The starting design was a 91-residue helical minibinder, modelled against a DUF4242 domain-containing protein.

Starting binder: YSEEIQRNLQKLRRLIEGGGPFSDMIRTVESAVELAGIIRARSLRRDLKILLGYLRDLKAAGISPKEPAVVAFMTVFLRPAEKKIERIMAQ

Target, possibly one domain of the full protein: MGRYVIERELPGAGELDEQQLHDISARSNEVLAGMSHIEWVQSWVTDDKLYCVYDAANPEDIAEHARQGGFPCDRVSPVTGTISPETGR

Structure prediction before any mutation:
Amino acid sequence: MGRYVIERELPGAGELDEQQLHDISARSNEVLAGMSHIEWVQSWVTDDKLYCVYDAANPEDIAEHARQGGFPCDRVSPVTGTISPETGR
Amino acid sequence: YSEEIQRNLQKLRRLIEGGGPFSDMIRTVESAVELAGIIRARSLRRDLKILLGYLRDLKAAGISPKEPAVVAFMTVFLRPAEKKIERIMAQ
């Protein structure tokens, strides 16, 4: 299992309301229920982009999730390390 | 040409609300992209090109244009373009 950051270009993303975020989240969960070896960790919504984090055995499954769900999938970057305030202590 | 772009975006909104088809949405956005280029509205054209690519991907994947998540994405994609053309026309 590796961790990946996905960038999804979505001009106007910051204006998604609670119902729309629910619909997007529900569709993601529906697609994931038919897949194995892929887990959605968290997503962040910004003004014009979604940054999503997934754990997956195979990054090709991240693209397949996007294809099945109808999600933009503009860049998939493997996580090679992490830092935090704790790292600098 | 600004008024024609705005009419194209109004048509796109009706197509989204009516559930498609993607082929009509794509043609509508292709026209708006070309017109945005003619009036040199770079920021608007960029947003429209991103939307166009997304619509083409949806059609190729056989996604329903009525899927609530997809309607949400298309609706949100459209909003910045609508605001930008309104600003251009207000000048």
């Amino acid at each position: 299992m590796g961790r990946y950051v996905i960038e999804r270009e979505l001009p106007g993303a910051g204006e998604l309301d609670e119902q729309q975020l629910h619909d997007i989240s529900a569709r993601s969960n529906e697609v994931l229920a038919g897949m194995s070896h892929i887990e959605w960790v968290q997503s962040w919504v910004t003004d014009d982009k979604l940054y999503c984090v997934y754990d997956a055995a195979n990054p090709e499954d991240i693209a397949e999730h996007a294809r099945q769900g109808g999600f933009p999938c503009d860049r998939v970057s493997p996580v090679t390390g992490t830092i935090s305030p704790e790292t600098g202590r | 040409y600004s008024e024609e772009i705005q009419r194209n975006l109004q048509k796109l909104r009706r197509l989204i609300e009516g559930g498609g088809p993607f082929s009509d949405m794509i043609r509508t956005v292709e026209s708006a992209v070309e017109l945005a280029g003619i009036i040199r509205a770079r920021s608007l054209r960029r947003d429209l090109k991103i939307l166009l690519g997304y619509l083409r991907d949806l059609k190729a994947a056989g996604i329903s244009p009525k899927e609530p998540a997809v309607v949400a994405f298309m609706t949100v994609f459209l909003r910045p373009a609508e605001k930008k053309i309104e600003r251009i026309m207000a000048q």

Nothing here was measured; all structures and outcomes were computed.

The binder sat on the target through its third and fourth helices and the loop between them. Along helix 4, Ala69, Ala72, Phe73, Val76 and Phe77 covered a largely hydrophobic surface formed by target Leu10, Pro11, Leu16, Ile24, Phe71 and Pro72. From helix 3, Tyr54 hydrogen-bonded to the backbone of target Gly70. Around this centre, binder Arg46, Glu67 and Lys83 formed salt bridges with target Glu9, Arg27 and Glu15, respectively.

Computed against the starting design, Phe73Met was positive for binding. In the middle of the interface, the binder's phenylalanine had rested against target Leu10, Ile24, Phe71 and Pro72. Methionine gave up Pro72 and kept the others. It is still hydrophobic, but more flexible than an aromatic ring, so it may have fitted among these side chains with less strain. This candidate became the running best.

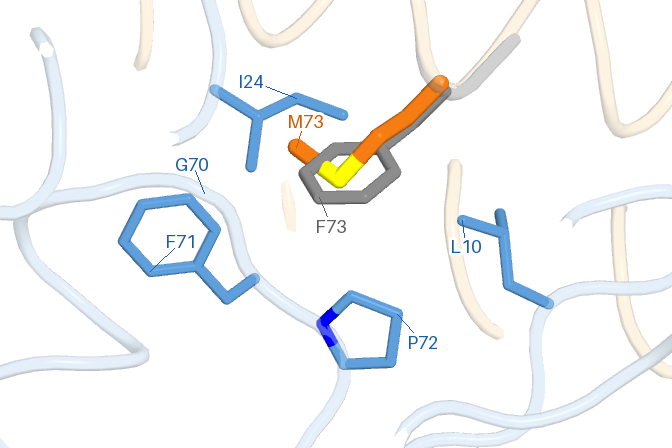
Phe73Met, with the old side chain in gray, the new one in orange, and target Leu10, Ile24, Gly70, Phe71 and Pro72 in blue. Only one of the repeated predictions is pictured each time, with dashes for its possible hydrogen bonds; the discussion ignores those that don't recur across predictions.

Predicted affinity following Lys83Arg turned out about unchanged. The lysine on binder helix 4 had formed a salt bridge with target Glu15, and arginine did the same. In this background, either positive side chain seemed able to serve the acidic partner. The running best kept its lysine.

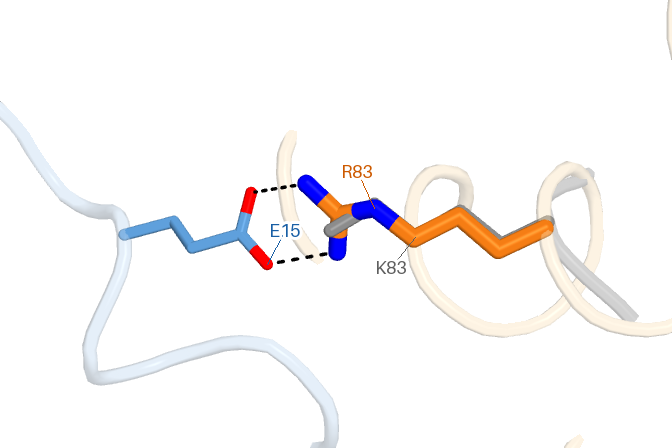
Lys83Arg beside target Glu15.

The Val76Ser + Phe77Asp mutations severely compromised predicted affinity for the target. On helix 4, Val76 had touched target Gly12 and Leu16, while Phe77 had covered target Leu10 and Pro11. The candidate could not be placed reliably on the target, leaving its new contacts unknown. A hydroxyl and a carboxylate are costly to strip of water against nonpolar residues, which may explain the loss, though neither mutation was tested alone. Both were dropped.

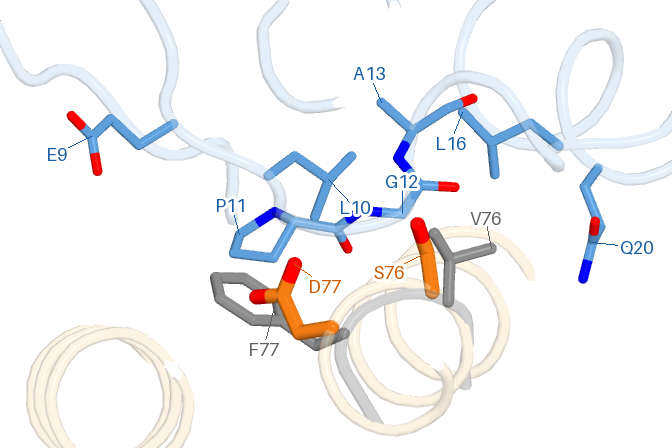
Val76Ser + Phe77Asp laid onto the earlier design's pose, near target Leu10, Pro11, Gly12 and Leu16.

Glu67Ser appeared strongly detrimental to modelled binding. From the binder loop, glutamate had lain against target Arg27 and formed a salt bridge with it, despite the like charge of target Glu30 nearby. Serine hardly reached the arginine. Any relief from repulsion was apparently outweighed by losing both the charge pairing and the side-chain contact, and Glu67 stayed.

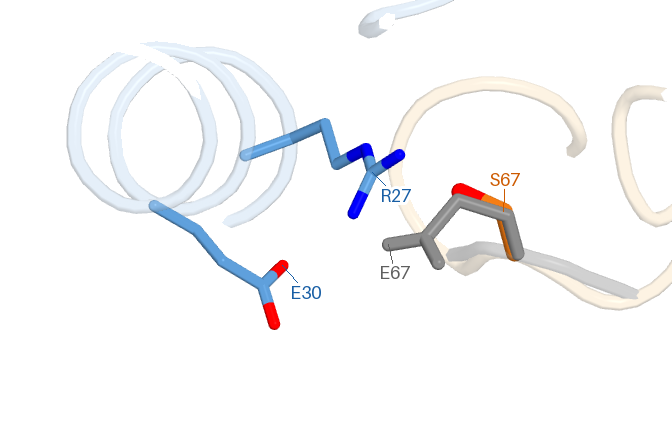
Glu67Ser with target Arg27 and Glu30.

With Arg79His, the candidate was predicted to rank alongside the running best as a binder. Arg79 on helix 4 had made a salt bridge to target Glu15, whereas histidine simply rested against that residue. The bridge seemed dispensable, perhaps because binder Lys83 also offered Glu15 a positive partner. The mutation was not carried forward.

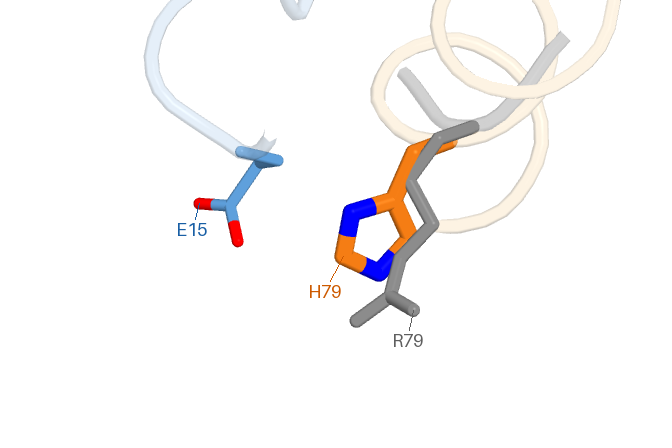
Arg79His next to target Glu15.

With Met73Val, affinity for the target was expected to decrease. The shorter, branched valine still met target Leu10 and Ile24 but no longer reached Phe71. Nearby, binder Ile63 lost touch with target Gln68 and Gly70, while binder Tyr54 gained packing against Gly70. Taken with the phenylalanine result, this suggested that position 73 needed reach and flexibility as well as hydrophobicity. Methionine was retained.

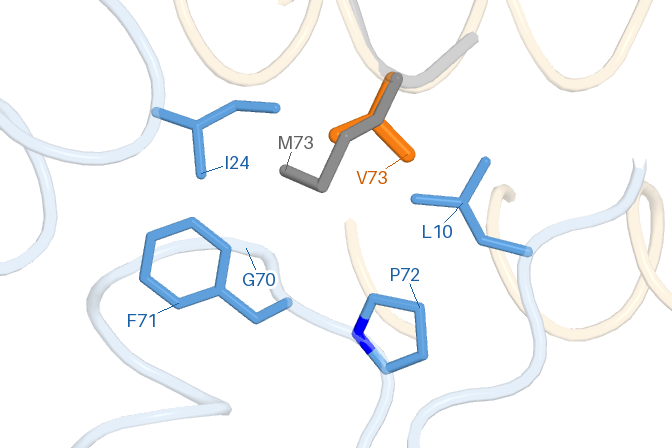
Met73Val among target Leu10, Ile24, Gly70, Phe71 and Pro72.

Compared with the running best, Arg46Lys came out flat for computed binding. Arginine on binder helix 3 had paired with target Glu9, while lysine found no lasting partner on the target. That particular salt bridge therefore seemed to add little, at least while the position remained positively charged. Arg46 stayed in place.

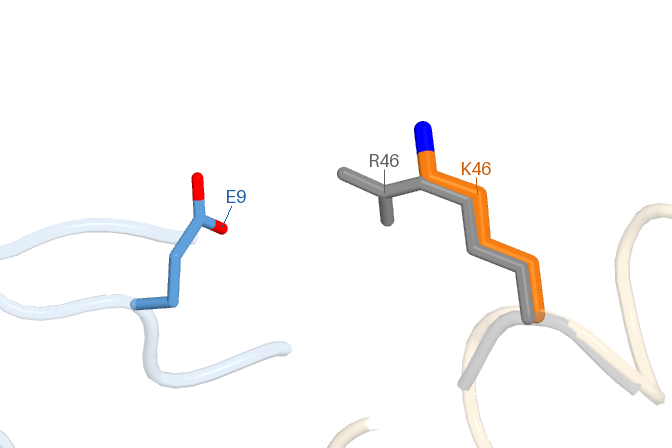
Arg46Lys near target Glu9.

Modelled affinity following Glu67Gln + Ala69Phe turned out much the same. Glutamine in the binder loop lost the salt bridge and only grazed target Arg27. Near the start of helix 4, phenylalanine kept alanine's contacts with target Ile24 and Arg27 and extended to target Phe71. Elsewhere, binder Tyr54 and Phe77 gained packing against target Gly70 and Pro72, respectively, while binder Ile63 left target Gln68 and Gly70, and binder Pro68 left target Asp23. Gains and losses may have cancelled, but the effects of the two mutations could not be separated. The pair was not adopted.

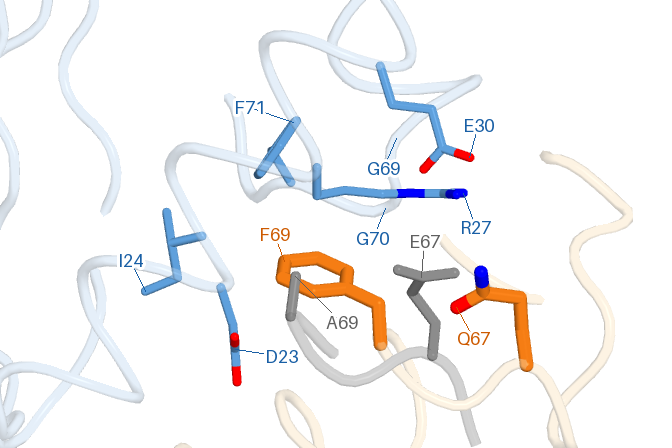
Glu67Gln + Ala69Phe with target Asp23, Ile24, Arg27, Glu30 and Phe71.

The Arg46Lys + Ala69Gly mutations greatly reduced predicted affinity. Lys46 again lacked the bridge to target Glu9. Binder Ala69 had nestled against target Ile24 and Arg27, whereas glycine made only glancing contact with these and Asp23. Binder Ile50, Tyr54 and Ile63 also lost packing contacts, although Met73, Val76 and Phe77 on helix 4 gained some. Because Arg46Lys alone had been neutral, the result pointed to Ala69Gly, by itself or in combination. Glycine removes the methyl group and tends to destabilize a helix, and either effect could have mattered. The running best stood.

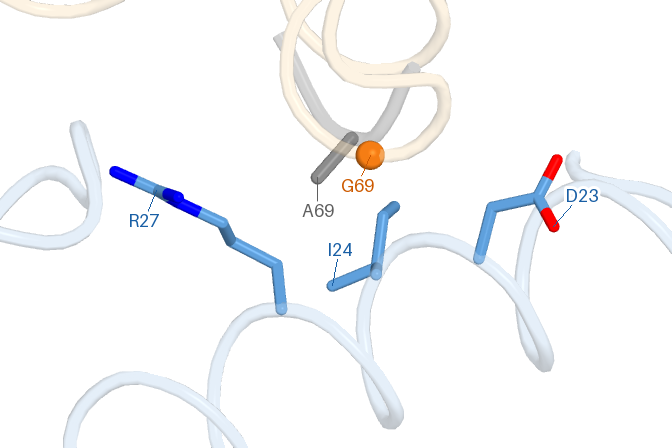
The Ala69Gly mutation beside target Asp23, Ile24 and Arg27.

Glu67Trp + Ala69Val appeared highly detrimental to computed binding. Tryptophan lay against target Arg27 without the salt bridge, and valine added target Asp23 to alanine's contacts with Ile24 and Arg27. Binder Met73 and Phe77 picked up target Pro72, and binder Tyr54 packed against target Gly70. However, binder Arg46 lost its bridge to target Glu9, and binder Ile63 came away from target Gln68 and Gly70. A bulky ring near a branched residue that favors helices less than alanine may have disturbed the fit, but the contacts did not single out either mutation. Neither was kept.

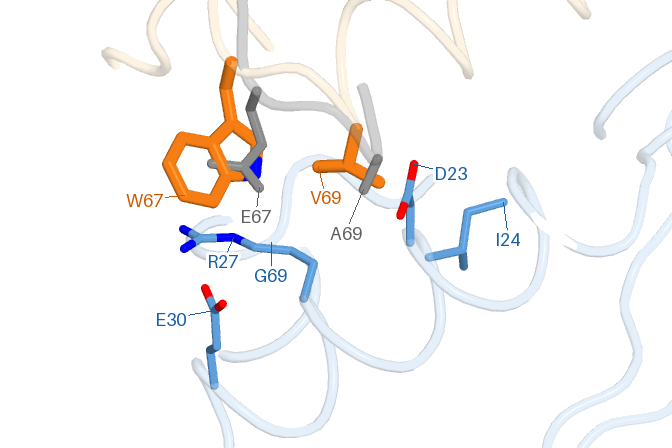
Glu67Trp + Ala69Val with target Asp23, Ile24, Arg27, Glu30 and Gly69.

With Glu67Gln + Phe77Gln, the candidate was predicted to rank above the running best as a binder. Gln67 lost the salt bridge but stayed against target Arg27, and Gln77 covered target Leu10 and Pro11 as phenylalanine had. Binder Ile63 lost its contact with target Gln68. At position 67, glutamine plausibly preserved glutamate's reach without placing a negative charge near target Glu30. At position 77, its methylene groups may have supplied enough packing while the amide remained in water. Neither mutation was tested alone, so the gain belonged to the pair, and both joined Met73 in the running best.

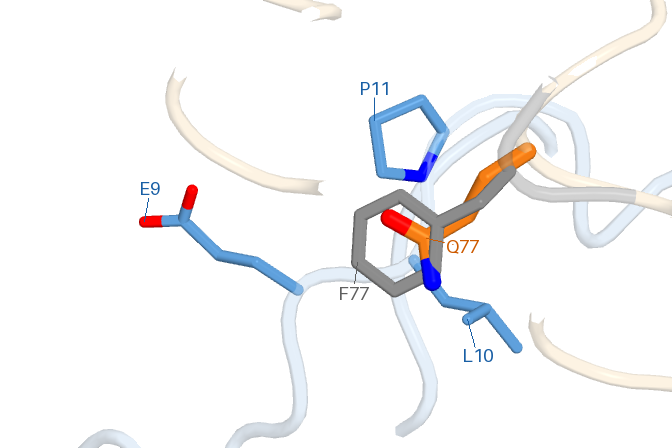
The Phe77Gln mutation beside target Glu9, Leu10 and Pro11.

In the case of Arg46Val, affinity was expected to fall sharply. Arg46 had no persistent target contact in the new running best, and valine had none either, so direct contacts did not explain the result. The losses lay elsewhere: binder Asp47, Ile50 and Gln67 parted from target Pro11, Glu9 and Arg27, respectively. Since lysine had been tolerated earlier, a positive charge near target Glu9, or a residue better suited to a helix than valine, may have mattered. Arginine was retained.

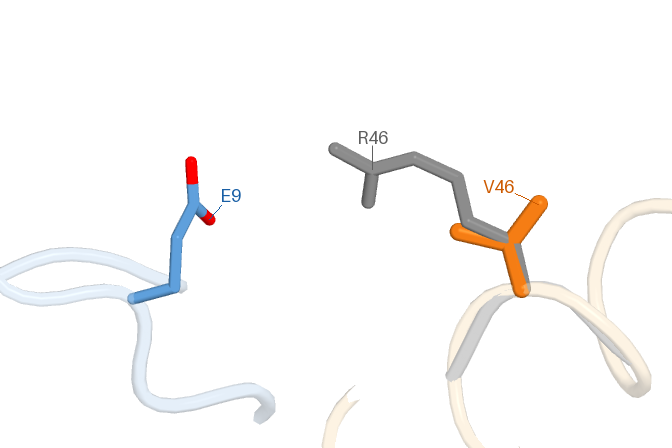
Arg46Val near target Glu9.

Computed against the running best, Gln67Ile + Met89Lys was strongly negative for binding. Gln67 had rested on target Arg27, while Met89, at the far end of binder helix 4, had no stable contact with the target. No dependable bound arrangement emerged for this candidate. Isoleucine may have been a poor substitute for a longer polar side chain beside the arginine, but an indirect effect of Lys89 could not be excluded. Both mutations were discarded.

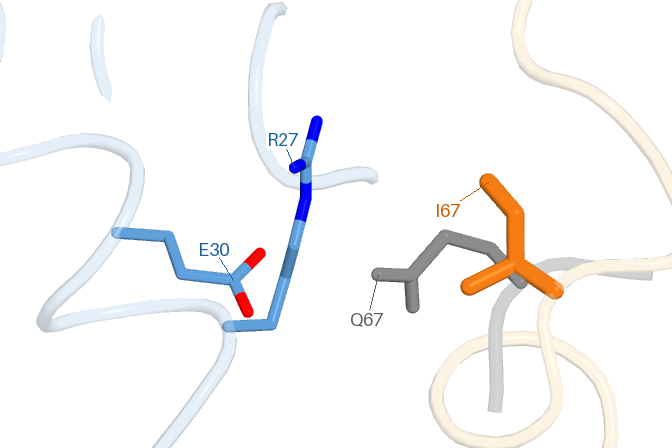
Gln67Ile laid onto the earlier design's pose, with target Arg27 and Glu30.

Predicted affinity following Lys83Arg, now made in the background carrying Gln67 and Gln77, turned out far lower. Binder Lys83 had still been paired with target Glu15, but with arginine the binder's placement became uncertain. The contacts offered no explanation for why a previously neutral mutation fared so differently. Tolerance of even a conservative change apparently depended on the rest of the sequence, and lysine stayed.

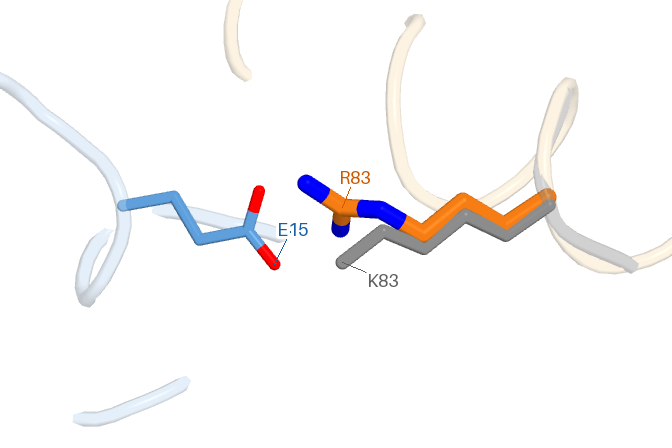
Lys83Arg superimposed on the earlier design's pose, beside target Glu15.

The Gln67Arg mutation badly compromised modelled affinity for the target. Glutamine had lain against target Arg27, and the candidate gave no trustworthy pose from which to read new contacts. Repulsion between the two arginines was a reasonable inference, even with target Glu30 nearby as a possible partner. The running best kept Gln67.

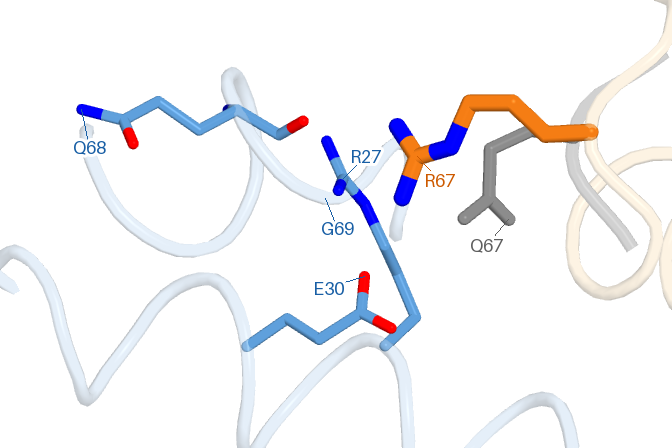
Gln67Arg laid onto the earlier design's pose, with target Arg27, Glu30, Gln68 and Gly69.

Pro80Ala appeared beneficial to predicted binding. Within binder helix 4, proline had touched target Pro11 and Gly12, and alanine kept only Pro11. Binder Tyr54 gained packing against target Gly70 as binder Ile63 lost it. These exchanges did not obviously account for the gain, which may instead have come from the backbone. Proline lacks the amide hydrogen needed for regular helical hydrogen bonding, and alanine restores it while remaining small. The mutation entered the running best.

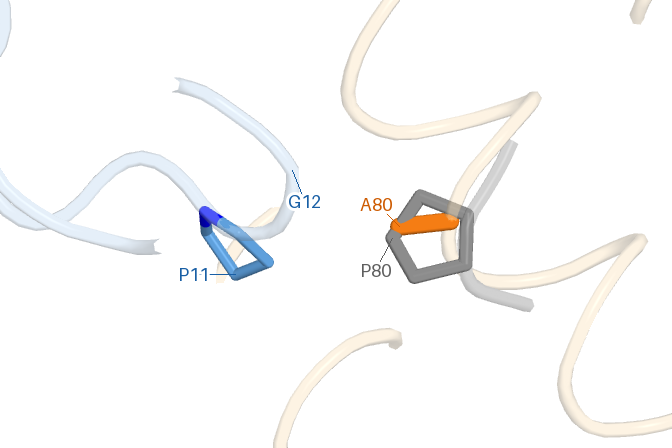
Pro80Ala against target Pro11 and Gly12.

With Pro68Lys, the candidate's predicted binding ranked level with that of the running best. At the start of binder helix 4, lysine touched target Asp23 as proline had, forming no salt bridge despite the opposite charges. Binder Gln67 gained a hydrogen bond to the backbone of target Gly69, without an evident net benefit. Proline is usually comfortable at the beginning of a helix, so there may have been little strain to relieve here. Pro68 was kept.

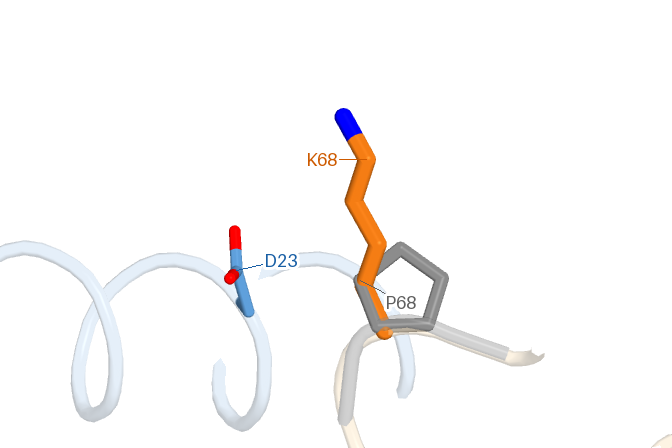
Pro68Lys next to target Asp23.

The best design overall carried Glu67Gln + Phe73Met + Phe77Gln + Pro80Ala. It ranked far above the start in predicted binding, and its interface was modelled with confidence.

Final binder: YSEEIQRNLQKLRRLIEGGGPFSDMIRTVESAVELAGIIRARSLRRDLKILLGYLRDLKAAGISPKQPAVVAMMTVQLRAAEKKIERIMAQ

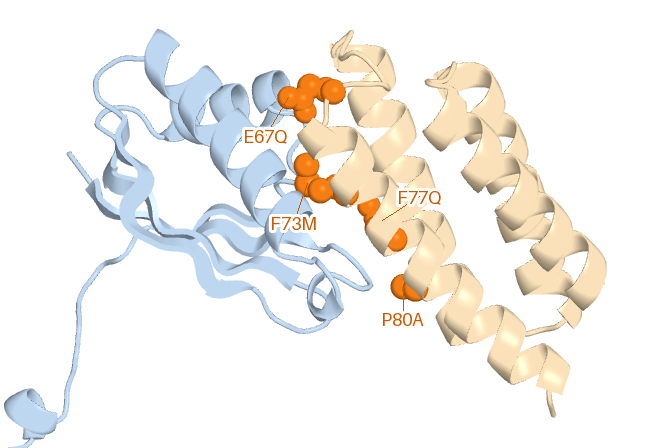
The whole final complex, with the target in pale blue, the binder in pale orange and the side chains that differ from the start as orange spheres.

Against this target, the predictions favored a binder whose fourth helix fitted closely over the hydrophobic surface around target Leu10, Pro11, Leu16, Ile24 and Phe71. Binder position 73 did best with a long, flexible, nonpolar methionine. Alanine suited position 69, against target Ile24 and Arg27, and was preferred to proline at position 80. Val76 supplied nonpolar contact, while position 77 could be a neutral glutamine long enough to cover target Leu10 and Pro11, at least alongside Gln67. Binder Ile50, Tyr54, Leu58 and Ala72 also lined the interface, with Tyr54 hydrogen-bonding to the backbone of target Gly70, but none of these was varied.

Around that centre, the predictions favored a fairly long polar side chain without positive charge at binder position 67, beside target Arg27. They also favored a positive residue at position 46, near target Glu9, and lysine at position 83, facing target Glu15. The single changes to avoid were serine or arginine at 67, valine at 46 or 73, and arginine at 83 once both glutamines were present. Val76Ser + Phe77Asp, Arg46Lys + Ala69Gly, Glu67Trp + Ala69Val and Gln67Ile + Met89Lys were all strongly disfavored as pairs.